The target was a DUF1330 domain-containing protein from Phycisphaerales, and the sequence used may represent a single domain of it. The binding site comprised one face of its β-strands, an exposed strand edge and the adjoining loops.

Target sequence: MTQSRFELLVGLHVTDQDVYATYRKMMMPILEKYKGSFTYDFAVDQNFTSGAEHPINRLFVITFPDEQGRSQFFNDPDYKQVREKWFNPAVAGATIISSWITT

Starting binder, a 90-residue minibinder: SLEELRKKLEDGIADNPLLRELNDLVRRYAEVKLEEEGDGIVLKVKSRNPNFATGYVGRIIVAALRPGIMTDEQIQRQIDRFKKDFGLDQ

Predicted structure:
Amino acid sequence: MTQSRFELLVGLHVTDQDVYATYRKMMMPILEKYKGSFTYDFAVDQNFTSGAEHPINRLFVITFPDEQGRSQFFNDPDYKQVREKWFNPAVAGATIISSWITT
Amino acid sequence: SLEELRKKLEDGIADNPLLRELNDLVRRYAEVKLEEEGDGIVLKVKSRNPNFATGYVGRIIVAALRPGIMTDEQIQRQIDRFKKDFGLDQ
């Protein structure tokens, strides 16, 4: 019950909501294999004129047991295929805003 | 529910003087709202620097909902960085 987690706050510019939704469906079993999950998942509406090339329109926290688990997830061959097929075409920008270890 | 989330955010911000200061700074330079749309909650941000503002709002949300996840020193660094990013430092 006192296990720490490695968590990342991530902002995305999603360009195809339907393809991105498919990405979430396809990646979730792989994320769960590495005991990851999402928390605090928001759509973002940036209502104004911006100089940013990729305005953030999705903001979430993704959590893993530790940084090694995050690395193993991102290097998983099945995840890499899911990312190439469904994430890359749907997302024009991705920023890791912050990361931390919980206690 | 949205009302439950808003209350948790209000309570978490109110309980931490440095988080109150960071939130006050952000709200001076950005309009920020949480609204229900469909089955989800949408974070609405209006700012001249919207990606920076969105990032600080995200940090405030996490810190408010998870008391203690950021130390006072870490929050102070976010205040200082905000001032630098928005040209408010001396």

All structures and binding outcomes were predicted from modelled complexes, and none was measured. In the starting model, the binder's second strand paired with the target's strand edge at A43 and D45. Its third helix and the following loop ran from target Q46 and I56 across to Y40, E7 and W100. Each candidate carried mutations in the binder and was compared with the baseline, the best design up to that point.

The predicted binding verdict on L43->A was much worse, and the candidate was discarded. Binder L43, in the second strand, had made backbone hydrogen bonds to target A43 and D45 while its side chain rested against V44. With alanine, no reliable complex was obtained. Alanine can form the same backbone bonds, so the pairing probably also depended on leucine's nonpolar bulk.

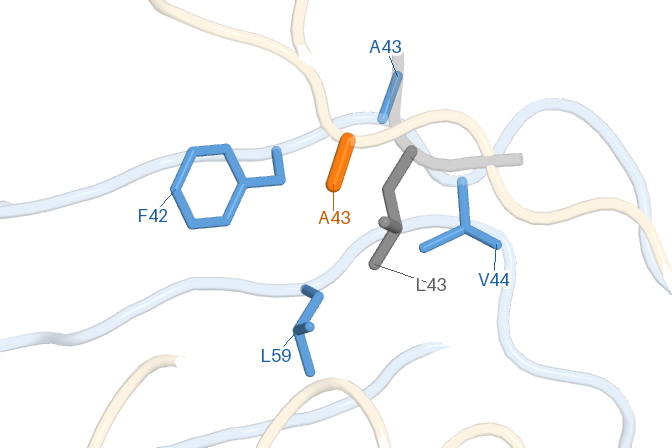
L43->A near target F42, A43, V44 and L59, with the old side chain in gray, the new one in orange and target residues in blue. In every panel, a dashed line is a polar contact in that particular model; the description keeps to bonds found in a majority of the models.

For F52->E, the binding outlook was likely positive, and this candidate became the baseline. Neither residue at this third-helix position made steady contact with the target, and binder P50 lost its contact with target S50. The contacts did not explain the gain, although glutamate may suit an exposed position better than an aromatic ring does.

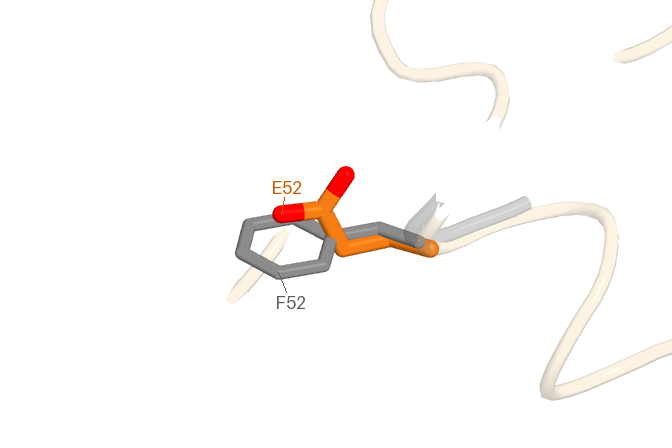
F52->E, with no target residue close enough to be drawn.

G58->P yielded a binder predicted to grip the target far less firmly than the baseline. Binder G58, within the third helix, had only grazed target L9 and L59, and the proline variant had no dependable placement. Proline adds bulk and lacks the amide hydrogen used in helical bonding, either of which could have disturbed the fit.

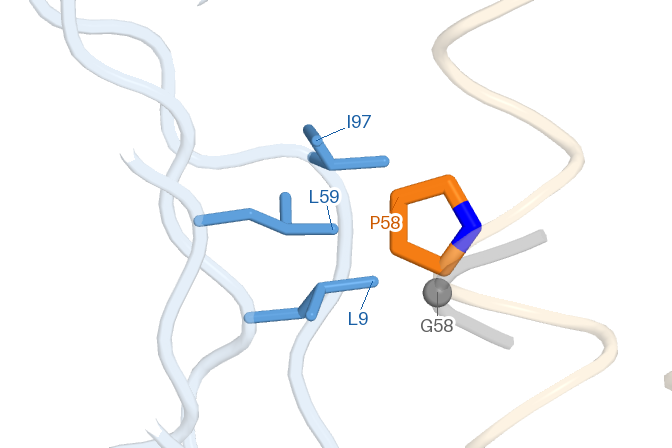
G58->P near target L9, L59 and I97.

With N51->L, predicted binding worsened sharply. Binder N51, early in the third helix, had hydrogen-bonded to target Q46 and the backbone of H54 and I56, while lying against P55 and I56. The leucine variant could not be docked with confidence. Leucine is similar in size but has no polar side-chain atoms, suggesting that these bonds anchored this end of the helix.

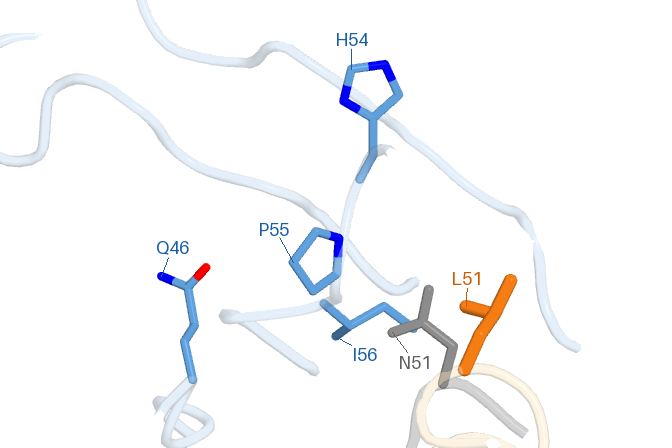
N51->L near target Q46, H54, P55 and I56.

The outlook for G58->Y was strongly negative in the prediction. The light contact of binder G58 with target L9 and L59 gave way to an unresolved binding mode. Taken with the proline result, this suggested that glycine let the helix approach the target closely, leaving little room for a side chain.

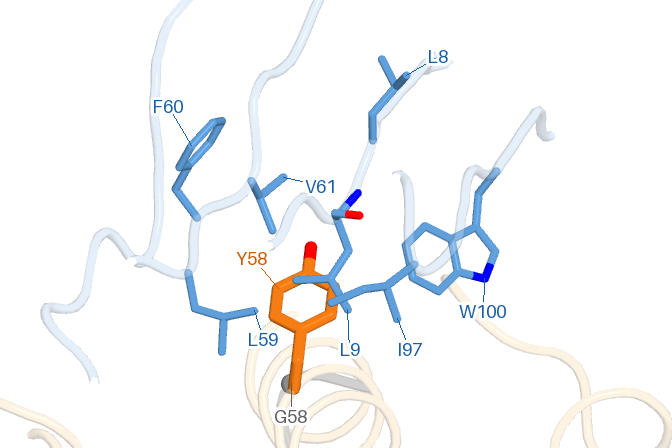
G58->Y laid onto the earlier design's pose, near target L8, L9, L59, F60, V61, I97 and W100.

L43->E + I61->V gave a binder expected to hold the target much more weakly. Binder L43 had covered target V44 at the strand pairing, and I61, in the third helix, had touched target F42. No trustworthy complex emerged. A charge at a nonpolar contact and a shorter side chain beside F42 were both plausible costs, but their effects could not be separated.

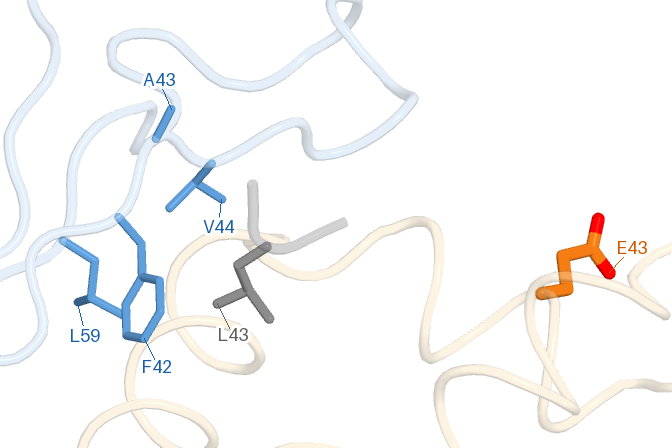
L43->E laid onto the earlier design's pose, near target F42, A43, V44 and L59.

The computed verdict on M70->F was an improvement, and the mutation was carried forward with F52->E. Binder M70, in the loop after the third helix, had made no persistent target contact, whereas F70 lay against target W100. A rigid aromatic ring probably covered the tryptophan better than the flexible methionine had.

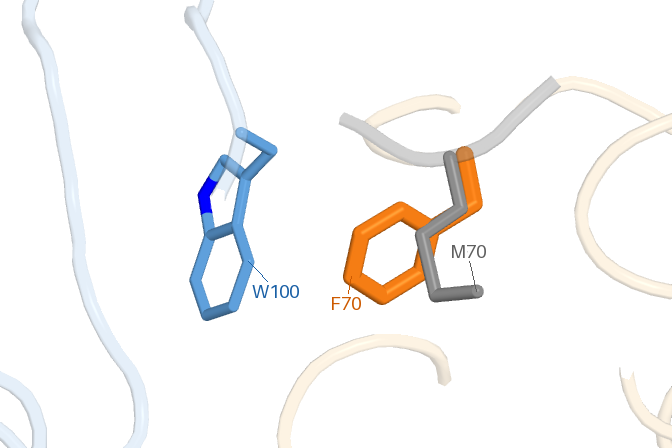
M70->F beside target W100.

For R59->I + F70->V, the predicted outlook was strongly negative. Binder R59, in the third helix, had hydrogen-bonded to target I97 and S98 in the starting model, but in this baseline it only brushed those residues and L9. I59 contacted target I97, V70 still reached W100, and binder I69 gained a contact with T102. These contacts did not account for the decline. Valine may have covered W100 less well, but neither mutation was tested alone.

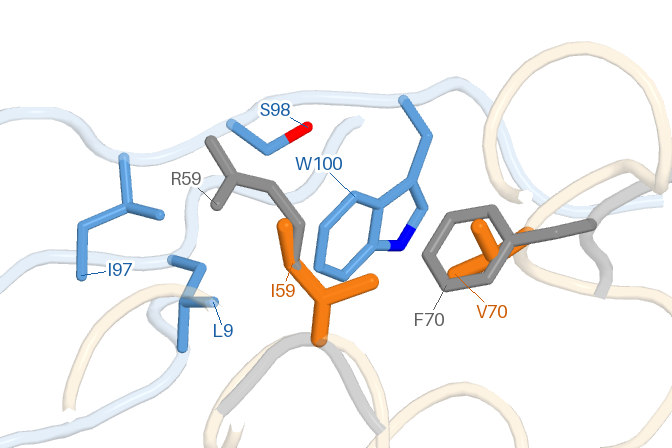
R59->I + F70->V near target L9, I97, S98 and W100.

K44->N + N51->K produced a binder predicted to grip far less firmly. Binder K44, in the second strand, had rested against target D45, and N51 had bonded to Q46 and the H54 and I56 backbone. The model found no convincing arrangement for this candidate. Lysine is longer than asparagine and cannot accept hydrogen bonds through its side chain, so it may have fitted the loop poorly, though K44->N could also have contributed.

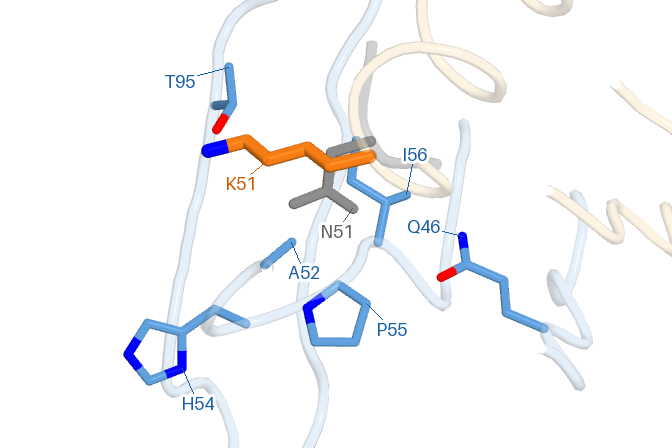
N51->K near target Q46, A52, H54, P55, I56 and T95.

Predicted binding was much worse with T54->M. Binder T54, in the third helix, had contacted target V44, I56 and L59 and hydrogen-bonded to Q46. Methionine kept the nonpolar contacts but not that bond. Binder P50 and N51 also lost their hydrogen bonds to Q46, and I61 lost contact with target F42. The longer side chain probably crowded the site and displaced its neighbours.

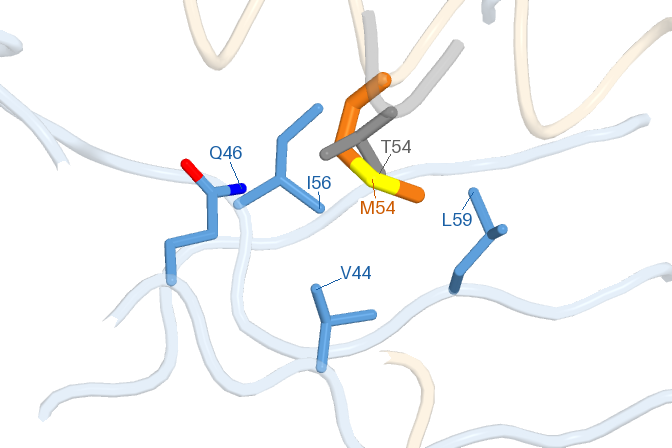
T54->M near target V44, Q46, I56 and L59.

L43->K had a strongly unfavorable predicted outlook. The strand pairing of binder L43 and its contact with target V44 were replaced by an uncertain binding mode. Alanine, glutamate and lysine had now all appeared here in poorly placed candidates, consistent with a need for a sizeable, uncharged side chain.

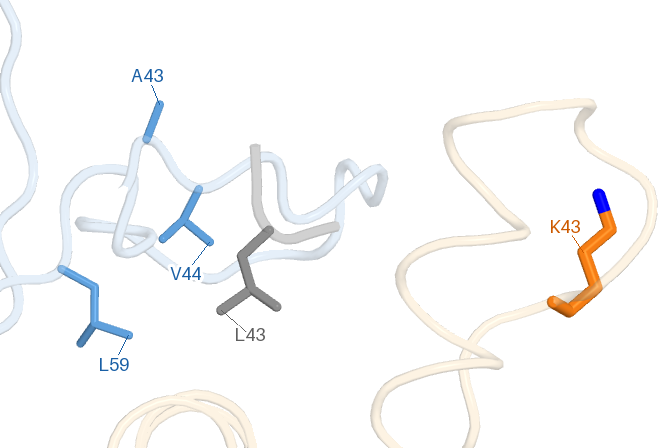
L43->K laid onto the earlier design's pose, near target A43, V44 and L59.

K44->H yielded a binder expected to grip about as firmly as the baseline, and it was not adopted. Like lysine, binder H44 lay against target D45, and it added a hydrogen bond to that residue. Binder P50 also regained contact with target S50. The new bond brought no evident benefit, perhaps because water competes for polar groups at the interface rim.

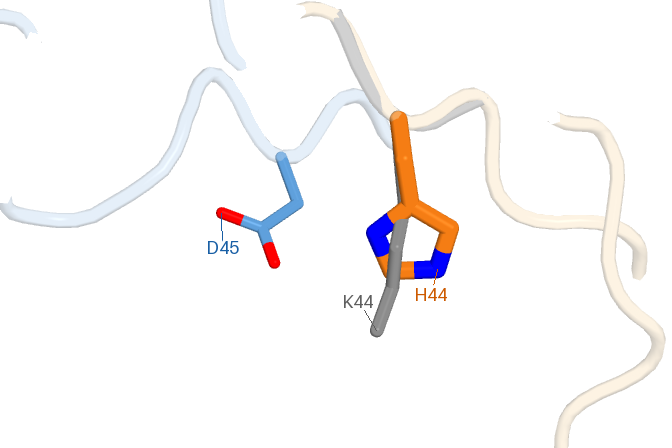
K44->H beside target D45.

The predicted verdict on I41->L + R59->I was an improvement, and both mutations joined the baseline. Binder L41, in the second strand, kept the contact with target F42 and added a backbone hydrogen bond to A43. I59 settled against target L9, which arginine had only skimmed. Binder L34, V62 and I69 gained contacts with target F42, Y40 and T102, respectively, while K44 loosened from D45.

Longer strand pairing and better nonpolar coverage could both have helped, and neither mutation could be credited alone. The result also suggested that the earlier decline with R59->I owed more to its partner, F70->V.

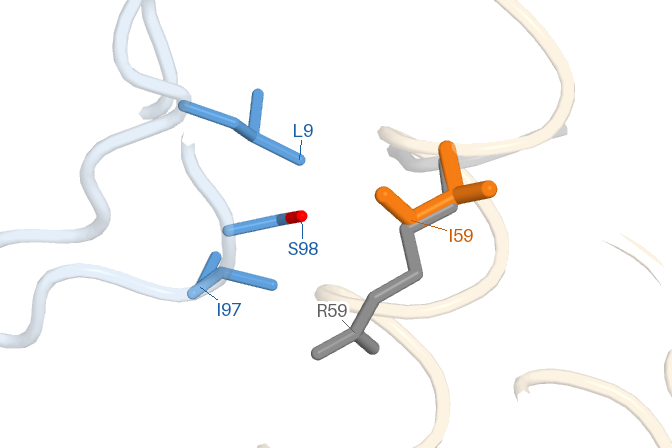
R59->I near target L9, I97 and S98.

For R66->N, the computed outlook was strongly negative. Binder R66, in the loop following the third helix, had formed a salt bridge with target E7 and lain against Y40. Asparagine offered only a hydrogen bond to Y40. The short, neutral side chain apparently could not replace arginine's reach and positive charge.

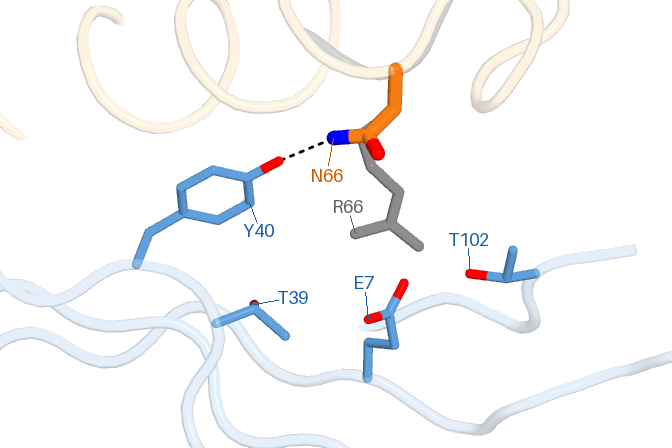
R66->N near target E7, T39, Y40 and T102.

V45->S + P50->N gave a binder predicted to hold on much less firmly. Binder V45 had made a backbone hydrogen bond to target D45, but serine scarcely reached V44 and D45. Binder P50, in the loop before the third helix, had rested on target Q46, whereas asparagine only grazed A52. The bonds from binder L41 to target A43 and from N51 to Q46 were lost, as was the contact of T54 with target L59.

Binder K44 gained a salt bridge with target D45, and K46 touched target F48, but these did not compensate. Valine favors strands and proline stiffens loops, so either replacement could have loosened this segment.

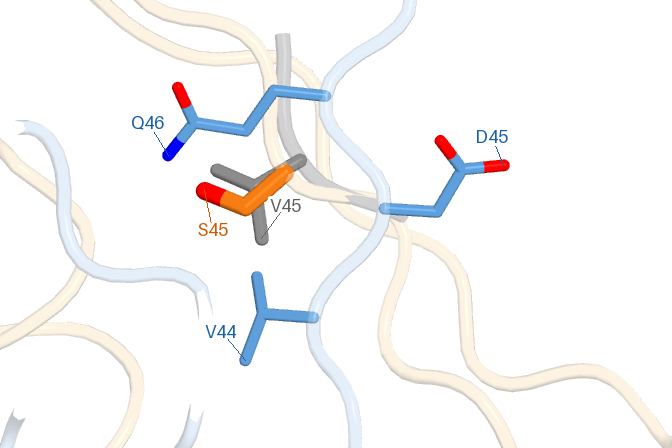
V45->S near target V44, D45 and Q46.

With L65->W + F70->Y, predicted binding fell steeply. Binder L65, late in the third helix, had contacted target Y40, and F70 had contacted W100. The candidate could not be positioned reliably. Tryptophan may have been too bulky, or the tyrosine hydroxyl poorly accommodated, and the pair did not distinguish these explanations.

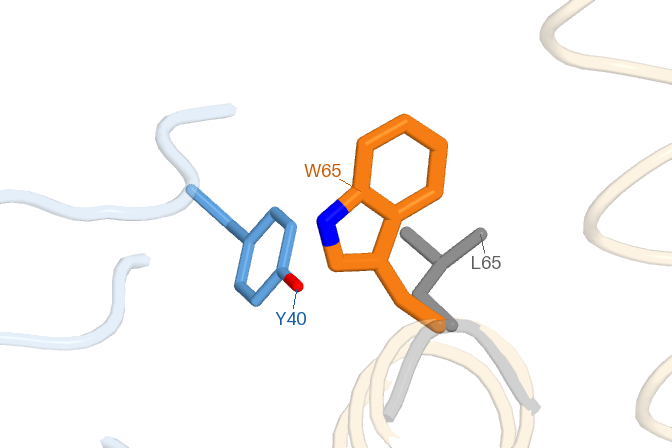
L65->W laid onto the earlier design's pose, beside target Y40.

The modelled outlook for K44->N + N51->Y was strongly negative. Binder position 44 remained at the fringe of target D45, while Y51 lost all of asparagine's hydrogen bonds and only brushed S50. The binder shifted, with E52 touching target I56 and bonding to its backbone, and I59 reaching I97. Binder P50, T54 and V62 lost contact with target Q46, L59 and Y40, respectively. As with the other replacements of N51, loss of its polar anchoring was a plausible cause, although K44->N was not isolated.

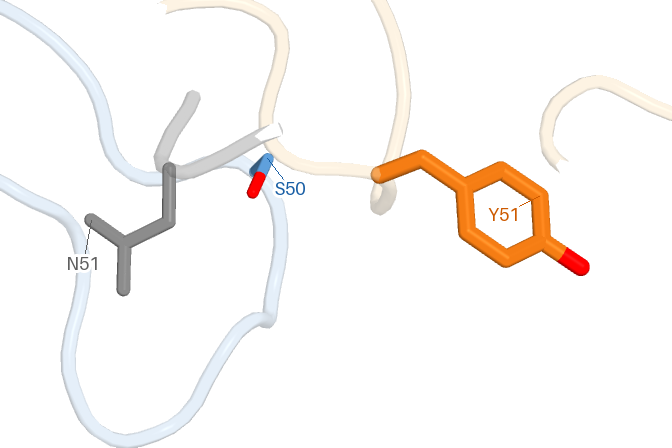
N51->Y beside target S50, with the old binder laid onto the new pose.

T54->V yielded a binder predicted to grip less firmly, though the drop was smaller than with methionine. Both residues contacted target V44, I56 and L59, and T54 showed no hydrogen bond to Q46 in this baseline, so the contacts did not explain the loss. Valine nearly matches threonine in shape, suggesting that the hydroxyl still suited the polar surroundings of Q46.

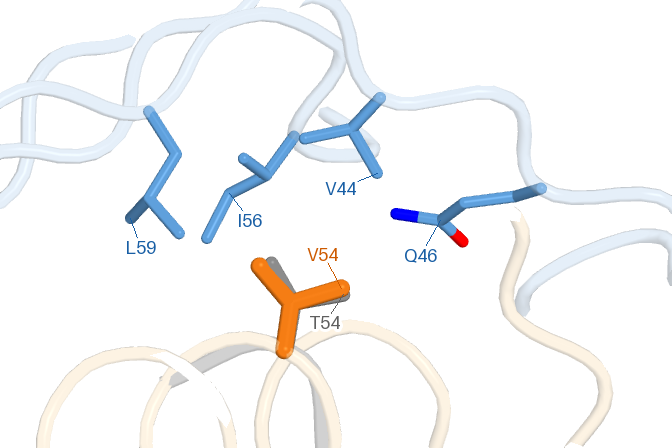
T54->V near target V44, Q46, I56 and L59.

The predicted verdict on P50->T was much worse. Binder T50 retained the contact with target Q46, and the only contact lost was between binder V62 and target Y40. This small change did not readily explain so large a decline. Proline may have held the loop in a shape that positioned the third helix.

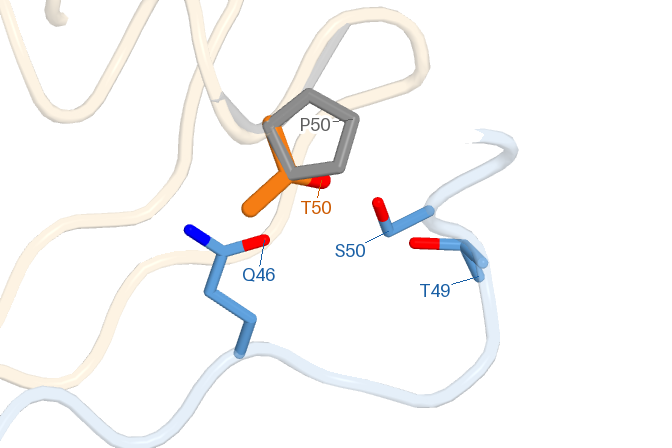
P50->T near target Q46, T49 and S50.

The best design overall combined I41->L + F52->E + R59->I + M70->F. It was predicted to bind far better than the starting design, and its interface was modelled with confidence.

Final sequence: SLEELRKKLEDGIADNPLLRELNDLVRRYAEVKLEEEGDGLVLKVKSRNPNEATGYVGIIIVAALRPGIFTDEQIQRQIDRFKKDFGLDQ

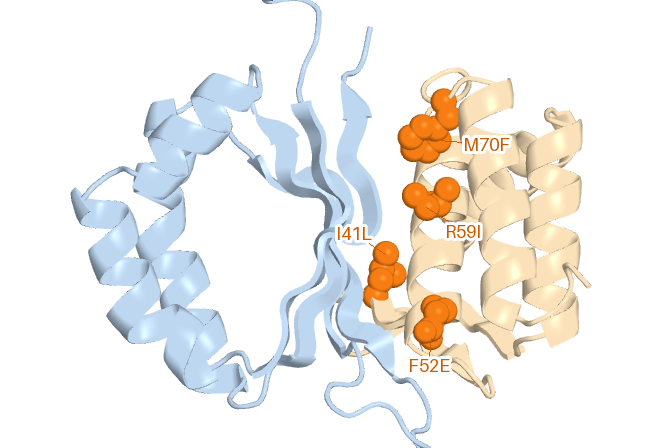
The whole final complex, with the target in pale blue, the binder in pale orange and side chains that differ from the start as orange spheres.

Overall, the predictions favored a binder that paired with the target's A43 and D45 backbone through L41, L43 and V45, with a sizeable nonpolar side chain at binder position 43 against target V44. At the target's Q46 to I56 loop, they favored binder P50, the hydrogen-bonding amide of N51 and the small, hydroxyl-bearing T54. Along the helix and following loop, they favored glycine at 58, a long positive side chain at 66 for target E7, and phenylalanine at 70 for target W100.

The best model also covered target F42 with binder L34, L41 and I61, target L9 with I59, and target Y40 with V62 and L65, although these nonpolar contributions were not tested individually. Glutamate was preferred to phenylalanine at binder position 52, away from the contacts, and position 44 accepted lysine or histidine. The predictions argued against shrinking or charging position 43, replacing P50 or N51, enlarging 54 or 58, removing the hydroxyl at 54, or giving up the salt bridge at 66.